The target was a phosphatidylinositol kinase from the FCB group.

Target sequence: MRQAEIYRNGTLAGVITQYPEKRYEFRYTDEWFQNNALPAISLTLPKTQQVYQSDHLFPFFFNMLSEGVNRQLQARQLRIDEKDYFGLLIATAGADTIGAVTVKPLV

Starting antibody Fv, with heavy (HC) and light (LC) chains each numbered sequentially: VH: QVQLVQSGAEVKKPGASVKVSCKAFGYTFTKSVIHWVRQAPGQGLEWVGWINPKVGQTNYAQKFQGRVTMTRDTSISTAYMELSRLRSDDTAVYYCARYLNNEYQMDIWGQGTMVTVSS VL: DIQMTQSPSSVSASVGDRVTIACRASESVGNDLNWYQQRPGKAPQLLIYAASKLQSGVPSRFSGSGSGTDFTLTINSLQPEDFATYYCQQIGSKDVTFGGGTKLEIK

Folding the sequences together gives this model.
């Protein structure tokens, strides 16, 4: 199991958990979920429910990764399997953030 | 030094509850998951569950669902495990352990807390 | 839950011997398999993680192998401090499970 914190504009919005065999869970924090003034982190993860489960990395997080040949080069440079999408996410999205959302792995 | 220090031994009667504490030293408490594992005398290791100290998220082994509650107090870097409706077969040493996210492992263990349940 | 079966339950050996301990999972856990050493009256200590990776500070006479359902811990040239109980642990599912343990005793 691996976990990472999901921040939006520097405030903790939720936690993503990777379970083995491509099972993922995203959970909004109680504080973020219950505050109607705070937006969802993605249109594909609306605050109509607090917890999401998927057999693949959620599209919002997958789209934060580099694409094609660039992803292959990053994976080689970082010595991470190119199909380890969660490993690539936590290695790249904390240091090279795009937009309002950042990813900080647990230690 | 990175360390987990647990509360002292407990003696309880059947039907009571016990709450074991686990205080973290030498690292940022909220950045690592804490697991709880028990060991009955002369027996093997049995996983009880885990807590994410930052947000309070938990996952319990099915055997303990409904009897165990894991909490934490981040202001004192302390995790808690409470087990209710105690039976004699809950007699065990209870360990807390830090989970390393990138290594998929429990690297630092507390010293253990003996809980004895006897009539 | 994934059931972990360890064998043998105990073994007697002499200093300098090679010892092999087996661990079998009821379903695939990939490489998400750890080995722990527990000395009498002490907390467990990590030896091997990710099936074959040696924890820092663990002597090279310890090695792990296998993947999927069948795993092996090998101790080459047994030393006096190696007489302990050994546990495998799967962390390849939402719930964690341990093997029943193997007690290694001095002959």
């Amino acid at each position: 199991m691996r976990q990472a914190e999901i921040y939006r504009n520097g405030t903790l919005a939720g936690v993503i958990t990777q379970y083995p065999e491509k099972r993922y869970e995203f959970r909004y924090t109680d504080e973020w979920f219950q505050n109607n003034a705070l937006p969802a982190i993605s249109l594909t993860l609306p605050k109509t429910q607090q917890v999401y489960q998927s057999d693949h990395l959620f599209p919002f997080f997958f789209n934060m990764l580099s694409e094609g040949v660039n992803r292959q080069l990053q994976a080689r440079q970082l010595r991470i399997d190119e199909k380890d999408y969660f490993g690539l996410l936590i290695a790249t999205a904390g240091a090279d953030t795009i937009g309002a959302v950042t990813v900080k792995p647990l230690v | 030094q990175v360390q987990l220090v647990q509360s002292g031994a407990e003696v309880k009667k059947p039907g009571a509850s016990v709450k074991v504490s686990c205080k973290a030293f030498g690292y940022t408490f909220t950045k690592s998951v804490i697991h709880w594992v028990r060991q009955a005398p002369g027996q093997g290791l049995e996983w009880v569950g885990w807590i994410n100290p930052k947000v309070g998220q938990t996952n319990y082994a099915q055997k303990f669902q409904g009897r165990v509650t894991m909490t934490r107090d981040t202001s004192i870097s302390t995790a808690y495990m409470e087990l209710s409706r105690l039976r004699s077969d809950d007699t065990a040493v209870y360990y807390c352990a830090r989970y390393l996210n990138n290594e998929y492992q429990m690297d630092i263990w507390g010293q253990g807390t003996m809980v004895t349940v006897s009539s | 839950d994934i059931q972990m079966t360890q064998s043998p339950s105990s073994v007697s050996a002499s200093v300098g011997d090679r010892v092999t301990i087996a661990c079998r999972a009821s379903e695939s856990v990939g490489n998400d398999l750890n080995w722990y050493q527990q000395r009498p009256g002490k907390a467990p200590q990590l030896l091997i993680y990710a099936a074959s990776k040696l924890q820092s500070g663990v002597p090279s006479r310890f090695s792990g192998s296998g993947s999927g359902t069948d795993f092996t811990l090998t101790i080459n040239s047994l030393q006096p401090e190696d007489f302990a109980t050994y546990y495998c642990q799967q962390i390849g599912s939402k719930d964690v499970t341990f093997g029943g343990g193997t007690k290694l005793e001095i002959k």

All structures and outcomes here were predicted by computation, not measured, and real binding may differ.

Tyrosine in place of HC Trp50, together with aspartate in place of HC Tyr104, was likely a large setback. Both original rings, in CDR-H2 and CDR-H3 respectively, lay against the target's Met1, and HC Tyr104 also touched and hydrogen-bonded to target Arg2. The mutant could not be placed reliably on the target. Reduced aromatic cover around the methionine was a plausible cause, though neither mutation could be blamed alone. The starting design remained the parent sequence.

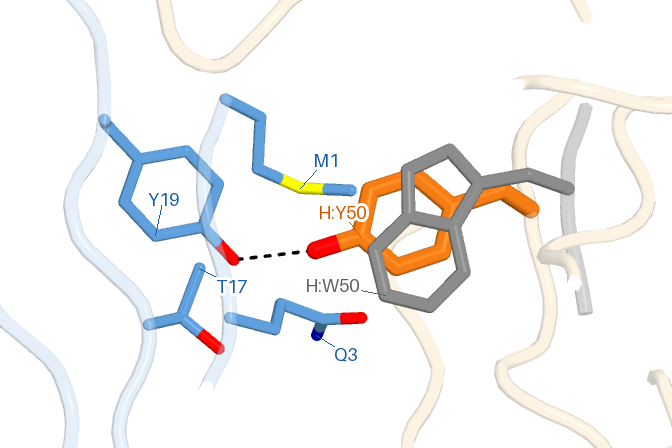
Tyrosine (orange) in place of HC Trp50 (gray), with target Met1, Gln3, Thr17 and Tyr19 in blue. Throughout, dashed lines are the polar contacts of just the one model drawn; only those that persist from model to model count as bonds in the text.

In the mutant with valine in place of LC Ile91, the binder's predicted hold on the target was essentially unchanged. This CDR-L3 isoleucine only grazed target Met1 and Pro20. Valine, one carbon smaller, still grazed the proline, while LC Ser93 gained a contact with target Glu21. The missing carbon apparently contributed little, and the mutation was not kept.

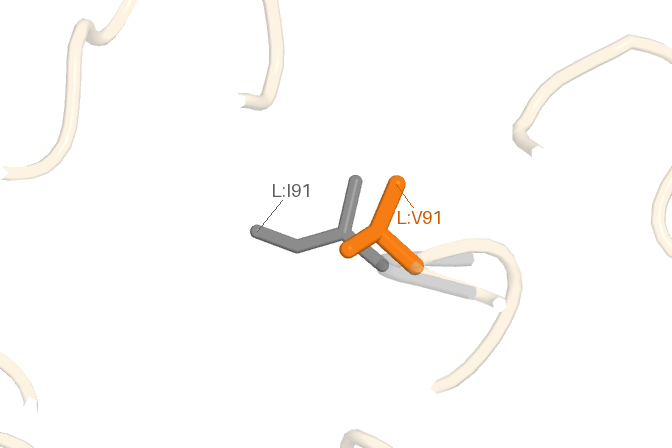
Valine in place of LC Ile91, with no target residue near enough to draw.

Introducing tryptophan in place of LC Gly92 gave tighter predicted binding. Glycine, having no side chain, had scarcely reached target Pro20 from CDR-L3. Tryptophan rested against both Pro20 and Glu21 in that target loop and formed a backbone-to-backbone hydrogen bond with the glutamate. Aromatic faces pair well with proline rings, which probably accounted for some of the gain. This mutant became the parent sequence.

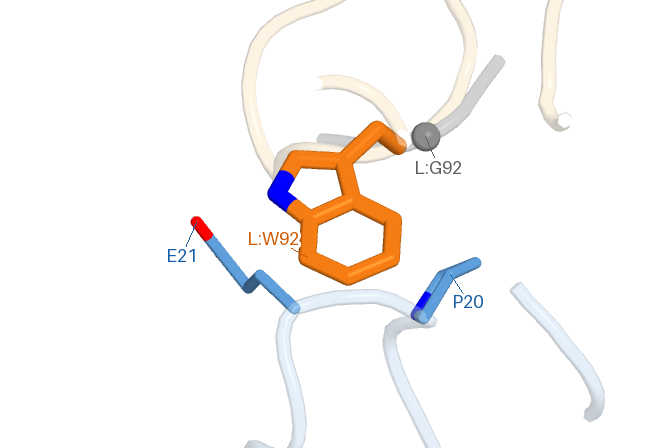
Tryptophan in place of LC Gly92, with target Pro20 and Glu21.

Valine in place of LC Ser93 was likely a major step backward. The serine made only glancing contact with target Tyr19 and Glu21, yet the mutant had no dependable binding arrangement. Such faint contacts did not explain the loss, although a bulkier side chain may have disturbed the shape of CDR-L3. Serine was retained.

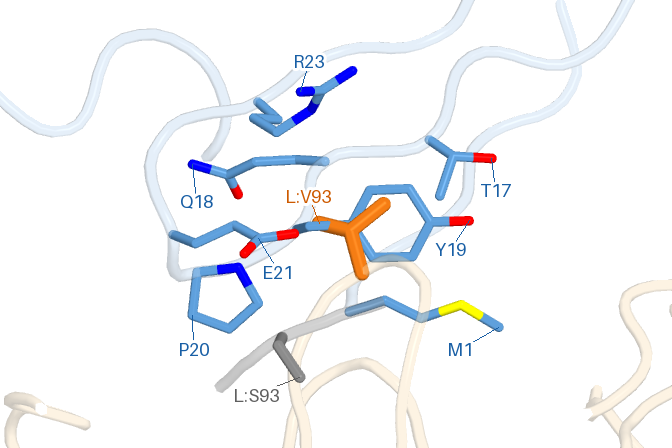
Valine in place of LC Ser93, overlaid on the parent's pose, with target residues including Tyr19, Pro20 and Glu21.

With aspartate in place of HC Leu100, the binder's modelled grip was far weaker. The leucine, in CDR-H3, had just brushed target Val107, and the mutant's position on the target was uncertain. Aspartate is costly to shield from water, so a charge beside that nonpolar valine may have mattered more than the small contact at stake. The parent sequence stood.

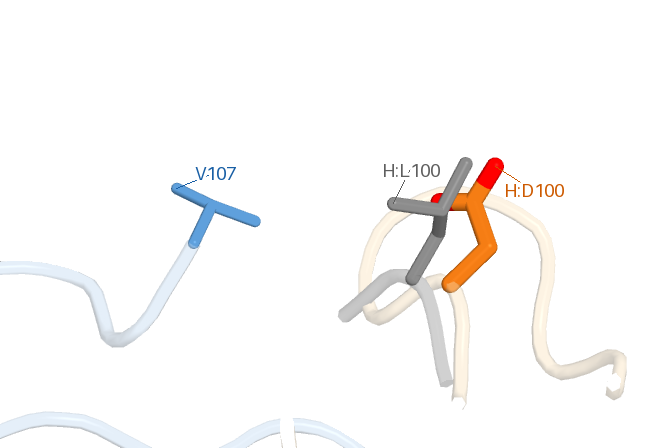
Aspartate in place of HC Leu100, with target Val107.

Putting lysine in place of LC Trp92 and asparagine in place of LC Lys94 led to much looser predicted binding. In the parent sequence, the tryptophan covered target Pro20 and Glu21, while LC Lys94 leaned on target Tyr19, hydrogen-bonded through its backbone to Glu21 and formed a salt bridge with Glu25. No convincing complex emerged for the mutant. Losing either side chain could have undermined CDR-L3, and both mutations were dropped.

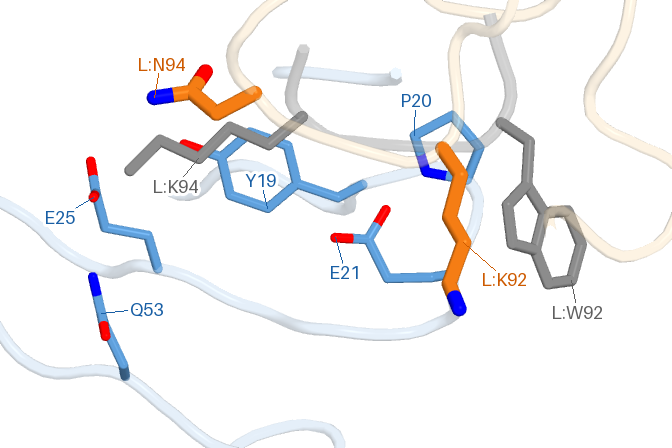
Lysine in place of LC Trp92 and asparagine in place of LC Lys94, with target Tyr19, Pro20, Glu21 and Glu25.

Isoleucine in place of HC Gln57 was predicted to be a severe setback. The CDR-H2 glutamine had hydrogen-bonded to target Gln3 and lain against Arg27. Isoleucine kept the arginine contact and reached target Val15, but could form no side-chain hydrogen bond. This partly polar stretch of target strands seemed to need more than hydrocarbon packing, and the mutation was discarded.

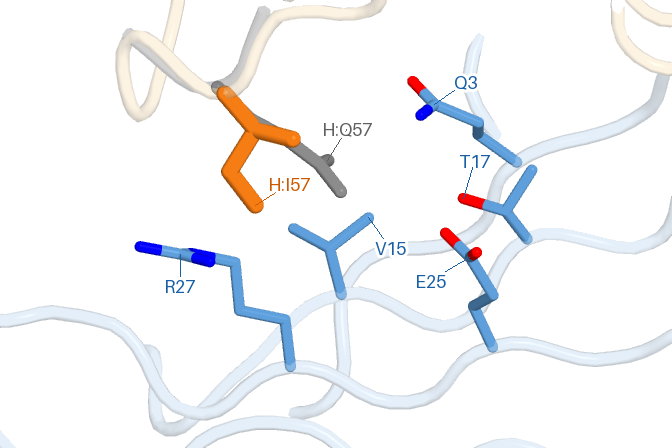
Isoleucine in place of HC Gln57, with target residues including Gln3, Val15 and Arg27.

In the mutant with tyrosine in place of HC Gln57 and glutamine in place of HC Asn101, the binder's expected hold was stronger. Tyrosine stayed against target Arg27 but gave up the bond to Gln3. In CDR-H3, the longer glutamine preserved the hydrogen bonds to the target backbone at Gln3 and Leu106 and the packing against Arg2 and Leu106. It lost its contacts with target Val107 and settled against Gln3, while HC Lys54 newly reached target Glu5.

A broad ring with a polar tip, a longer-reaching amide, or both may have helped, but their effects could not be separated. Both mutations entered the parent sequence.

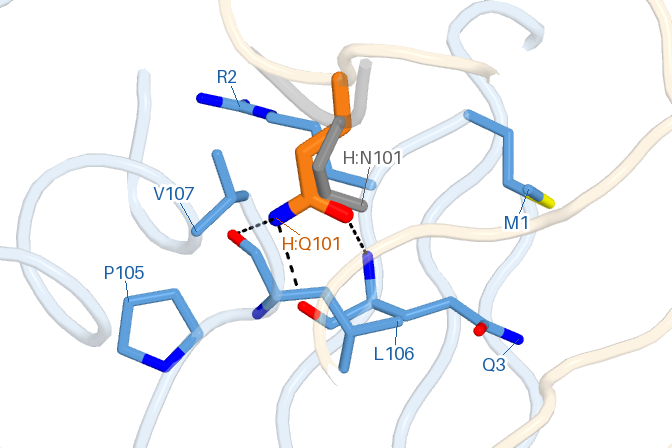
Glutamine in place of HC Asn101, with target residues including Arg2, Gln3, Leu106 and Val107.

When leucine was introduced in place of LC Ile91, predicted binding became far looser. The isoleucine lay at the very edge of contact with target Met1 and Pro20, and the mutant could not be positioned with confidence. The two side chains differ only in their branching, and the contacts offered no explanation for so large an effect. Isoleucine stayed.

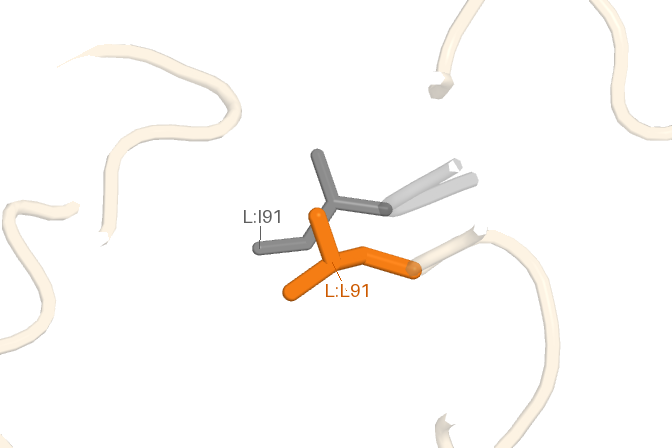
Leucine in place of LC Ile91, with no target residue close enough to show.

Tyrosine in place of HC Val33, combined with lysine in place of LC Ser93, was likely a serious loss. The CDR-H1 valine had sat against target Met1, whereas the serine only skimmed target Glu21. The mutant yielded no trustworthy complex. Both replacements were much larger than the originals, so crowding at either site was possible. Neither was carried forward.

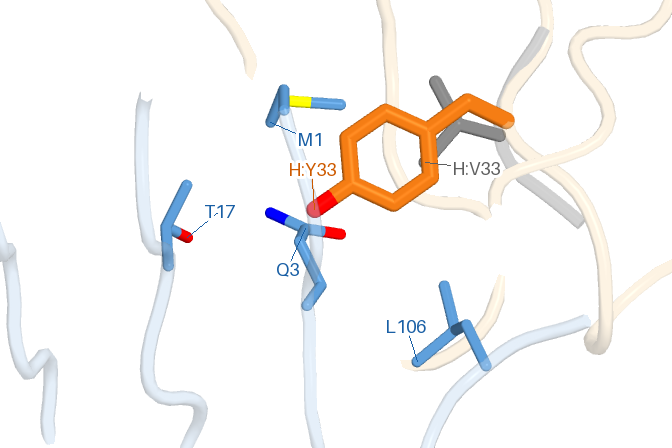
Tyrosine in place of HC Val33, overlaid on the parent's pose, with target Met1, Gln3, Thr17 and Leu106.

With aspartate in place of HC Tyr99, the computed hold on the target was much weaker. This CDR-H3 tyrosine had pressed against target Met1 and hydrogen-bonded to its backbone, and without it no reliable placement was found. A short, charged side chain was presumably a poor substitute for a ring beside the nonpolar methionine. The parent sequence was unchanged.

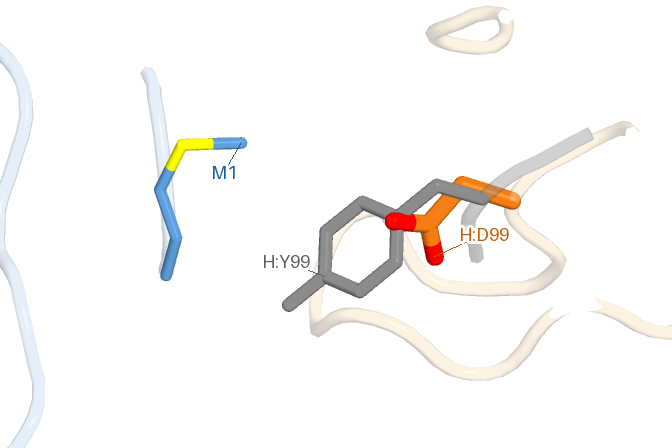
Aspartate in place of HC Tyr99, overlaid on the parent's pose, with target Met1.

Introducing tyrosine in place of LC Asp32 produced tighter modelled binding. This CDR-L1 position touched target Pro20 both before and after, so the difference probably lay in the quality of the contact. Proline offers a carboxylate no hydrogen bond donor, but it gives an aromatic ring a good surface to stack on. The mutant became the parent sequence.

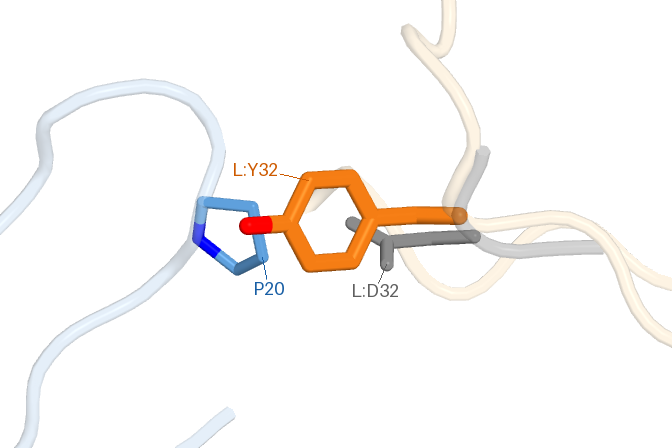
Tyrosine in place of LC Asp32, with target Pro20.

Phenylalanine in place of LC Trp92 was likely a wash. The smaller ring reproduced the contacts with target Pro20 and Glu21, and the backbone hydrogen bond survived. LC Lys94 also came up against target Arg23, adding contact but bringing two positive charges close. Either aromatic residue appeared to serve here, and tryptophan was kept.

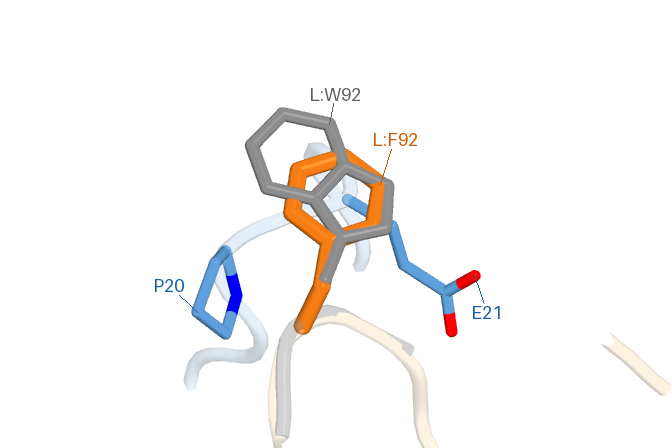
Phenylalanine in place of LC Trp92, with target Pro20 and Glu21.

In the mutant with isoleucine in place of HC Ser32 and asparagine in place of HC Tyr99, the predicted hold was weaker. In CDR-H1, the serine's hydrogen bond to the backbone of target Val107 gave way to nonpolar contact with that residue. Asparagine lost the tyrosine's packing and hydrogen bond at target Met1, only grazing it and Val107. Either change could have contributed, and neither was adopted.

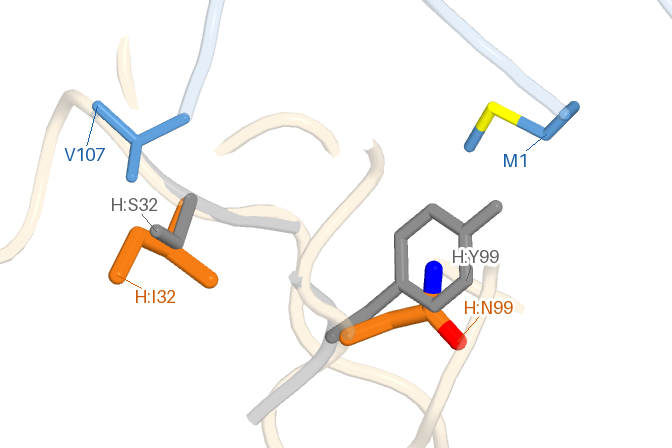
Isoleucine in place of HC Ser32 and asparagine in place of HC Tyr99, with target Met1 and Val107.

Putting tyrosine in place of HC Leu100 left predicted binding about steady. In this parent sequence the leucine rested against target Val107, and tyrosine did likewise. Set beside the aspartate mutant, this suggested that the position accepted different shapes as long as they offered an uncharged, largely nonpolar surface. Leucine remained.

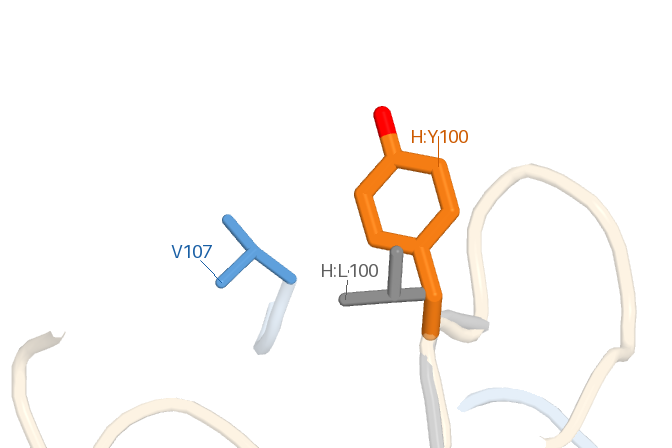
Tyrosine in place of HC Leu100, with target Val107.

Lysine in place of HC Tyr99 was likely a large setback. Lysine still lay against target Met1 and hydrogen-bonded to its backbone, so the contacts alone did not account for the result. A flexible, charged chain may have been costly to confine where a rigid, neutral ring had fitted, a reading consistent with the aspartate and asparagine mutants, which also lacked the ring. Tyrosine was retained.

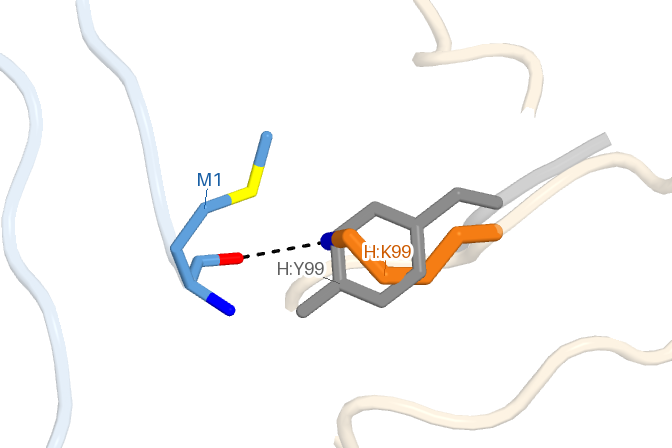
Lysine in place of HC Tyr99, with target Met1.

With leucine in place of LC Ile91 and arginine in place of LC Lys94, the binder's expected hold was about the same. Leucine, like isoleucine, hardly reached target Met1 and Pro20. Arginine maintained the contacts with target Tyr19 and Glu21 and added packing against Arg23, perhaps offset by repulsion between their like charges. Leucine alone had fared far worse in an earlier parent sequence, and whether the arginine or the intervening LC Tyr32 made the difference was unresolved. Neither mutation was kept.

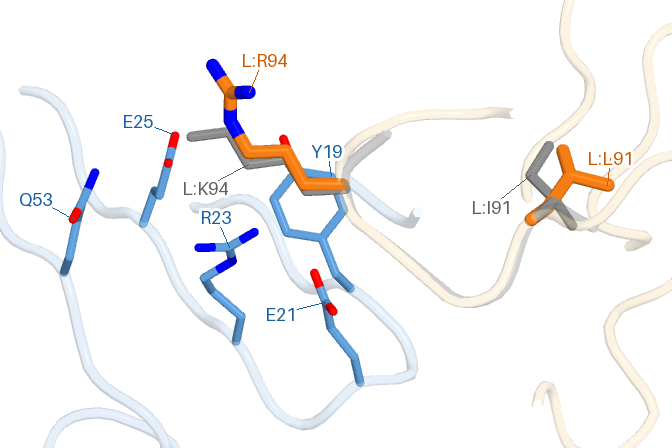
Leucine in place of LC Ile91 and arginine in place of LC Lys94, with target Tyr19, Glu21, Arg23 and Glu25.

The best design overall carried HC Tyr57, HC Gln101, LC Tyr32 and LC Trp92, and was predicted to bind far better than the starting antibody.

Its sequence was: VH: QVQLVQSGAEVKKPGASVKVSCKAFGYTFTKSVIHWVRQAPGQGLEWVGWINPKVGYTNYAQKFQGRVTMTRDTSISTAYMELSRLRSDDTAVYYCARYLQNEYQMDIWGQGTMVTVSS VL: DIQMTQSPSSVSASVGDRVTIACRASESVGNYLNWYQQRPGKAPQLLIYAASKLQSGVPSRFSGSGSGTDFTLTINSLQPEDFATYYCQQIWSKDVTFGGGTKLEIK

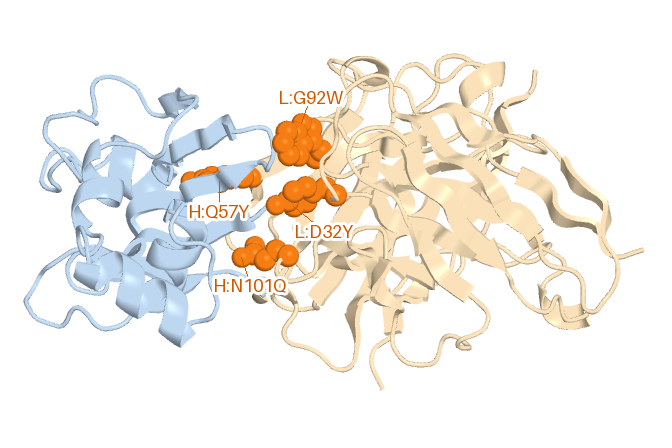
The final complex, with the target pale blue, the binder pale orange and the side chains differing from the start as orange spheres.

The predictions favored a binder that surrounded the target's Met1 with nonpolar, mostly aromatic side chains: HC Val33, Trp50, Tyr99 and Tyr104, with the clearest evidence for HC Tyr99. They also favored rings against target Pro20, supplied by tyrosine at LC 32 and tryptophan or phenylalanine at LC 92. A long, basic residue at LC 94 lay against neighboring target Tyr19.

Where the target exposed its backbone, the favored design offered neutral hydrogen-bonding groups. HC Ser32 bonded to target Val107, and HC Gln101 to target Gln3 and Leu106. In the final complex, HC Tyr57 bonded to target Tyr28 and Thr29 while covering Val15 and Arg27, although its benefit was seen only together with HC Gln101.

The predictions argued against charged residues at HC 99, aspartate at HC 100, isoleucine at HC 57 and valine in place of the small LC Ser93. Above all, they favored keeping aromatic cover on the target's methionine and adding it at the proline.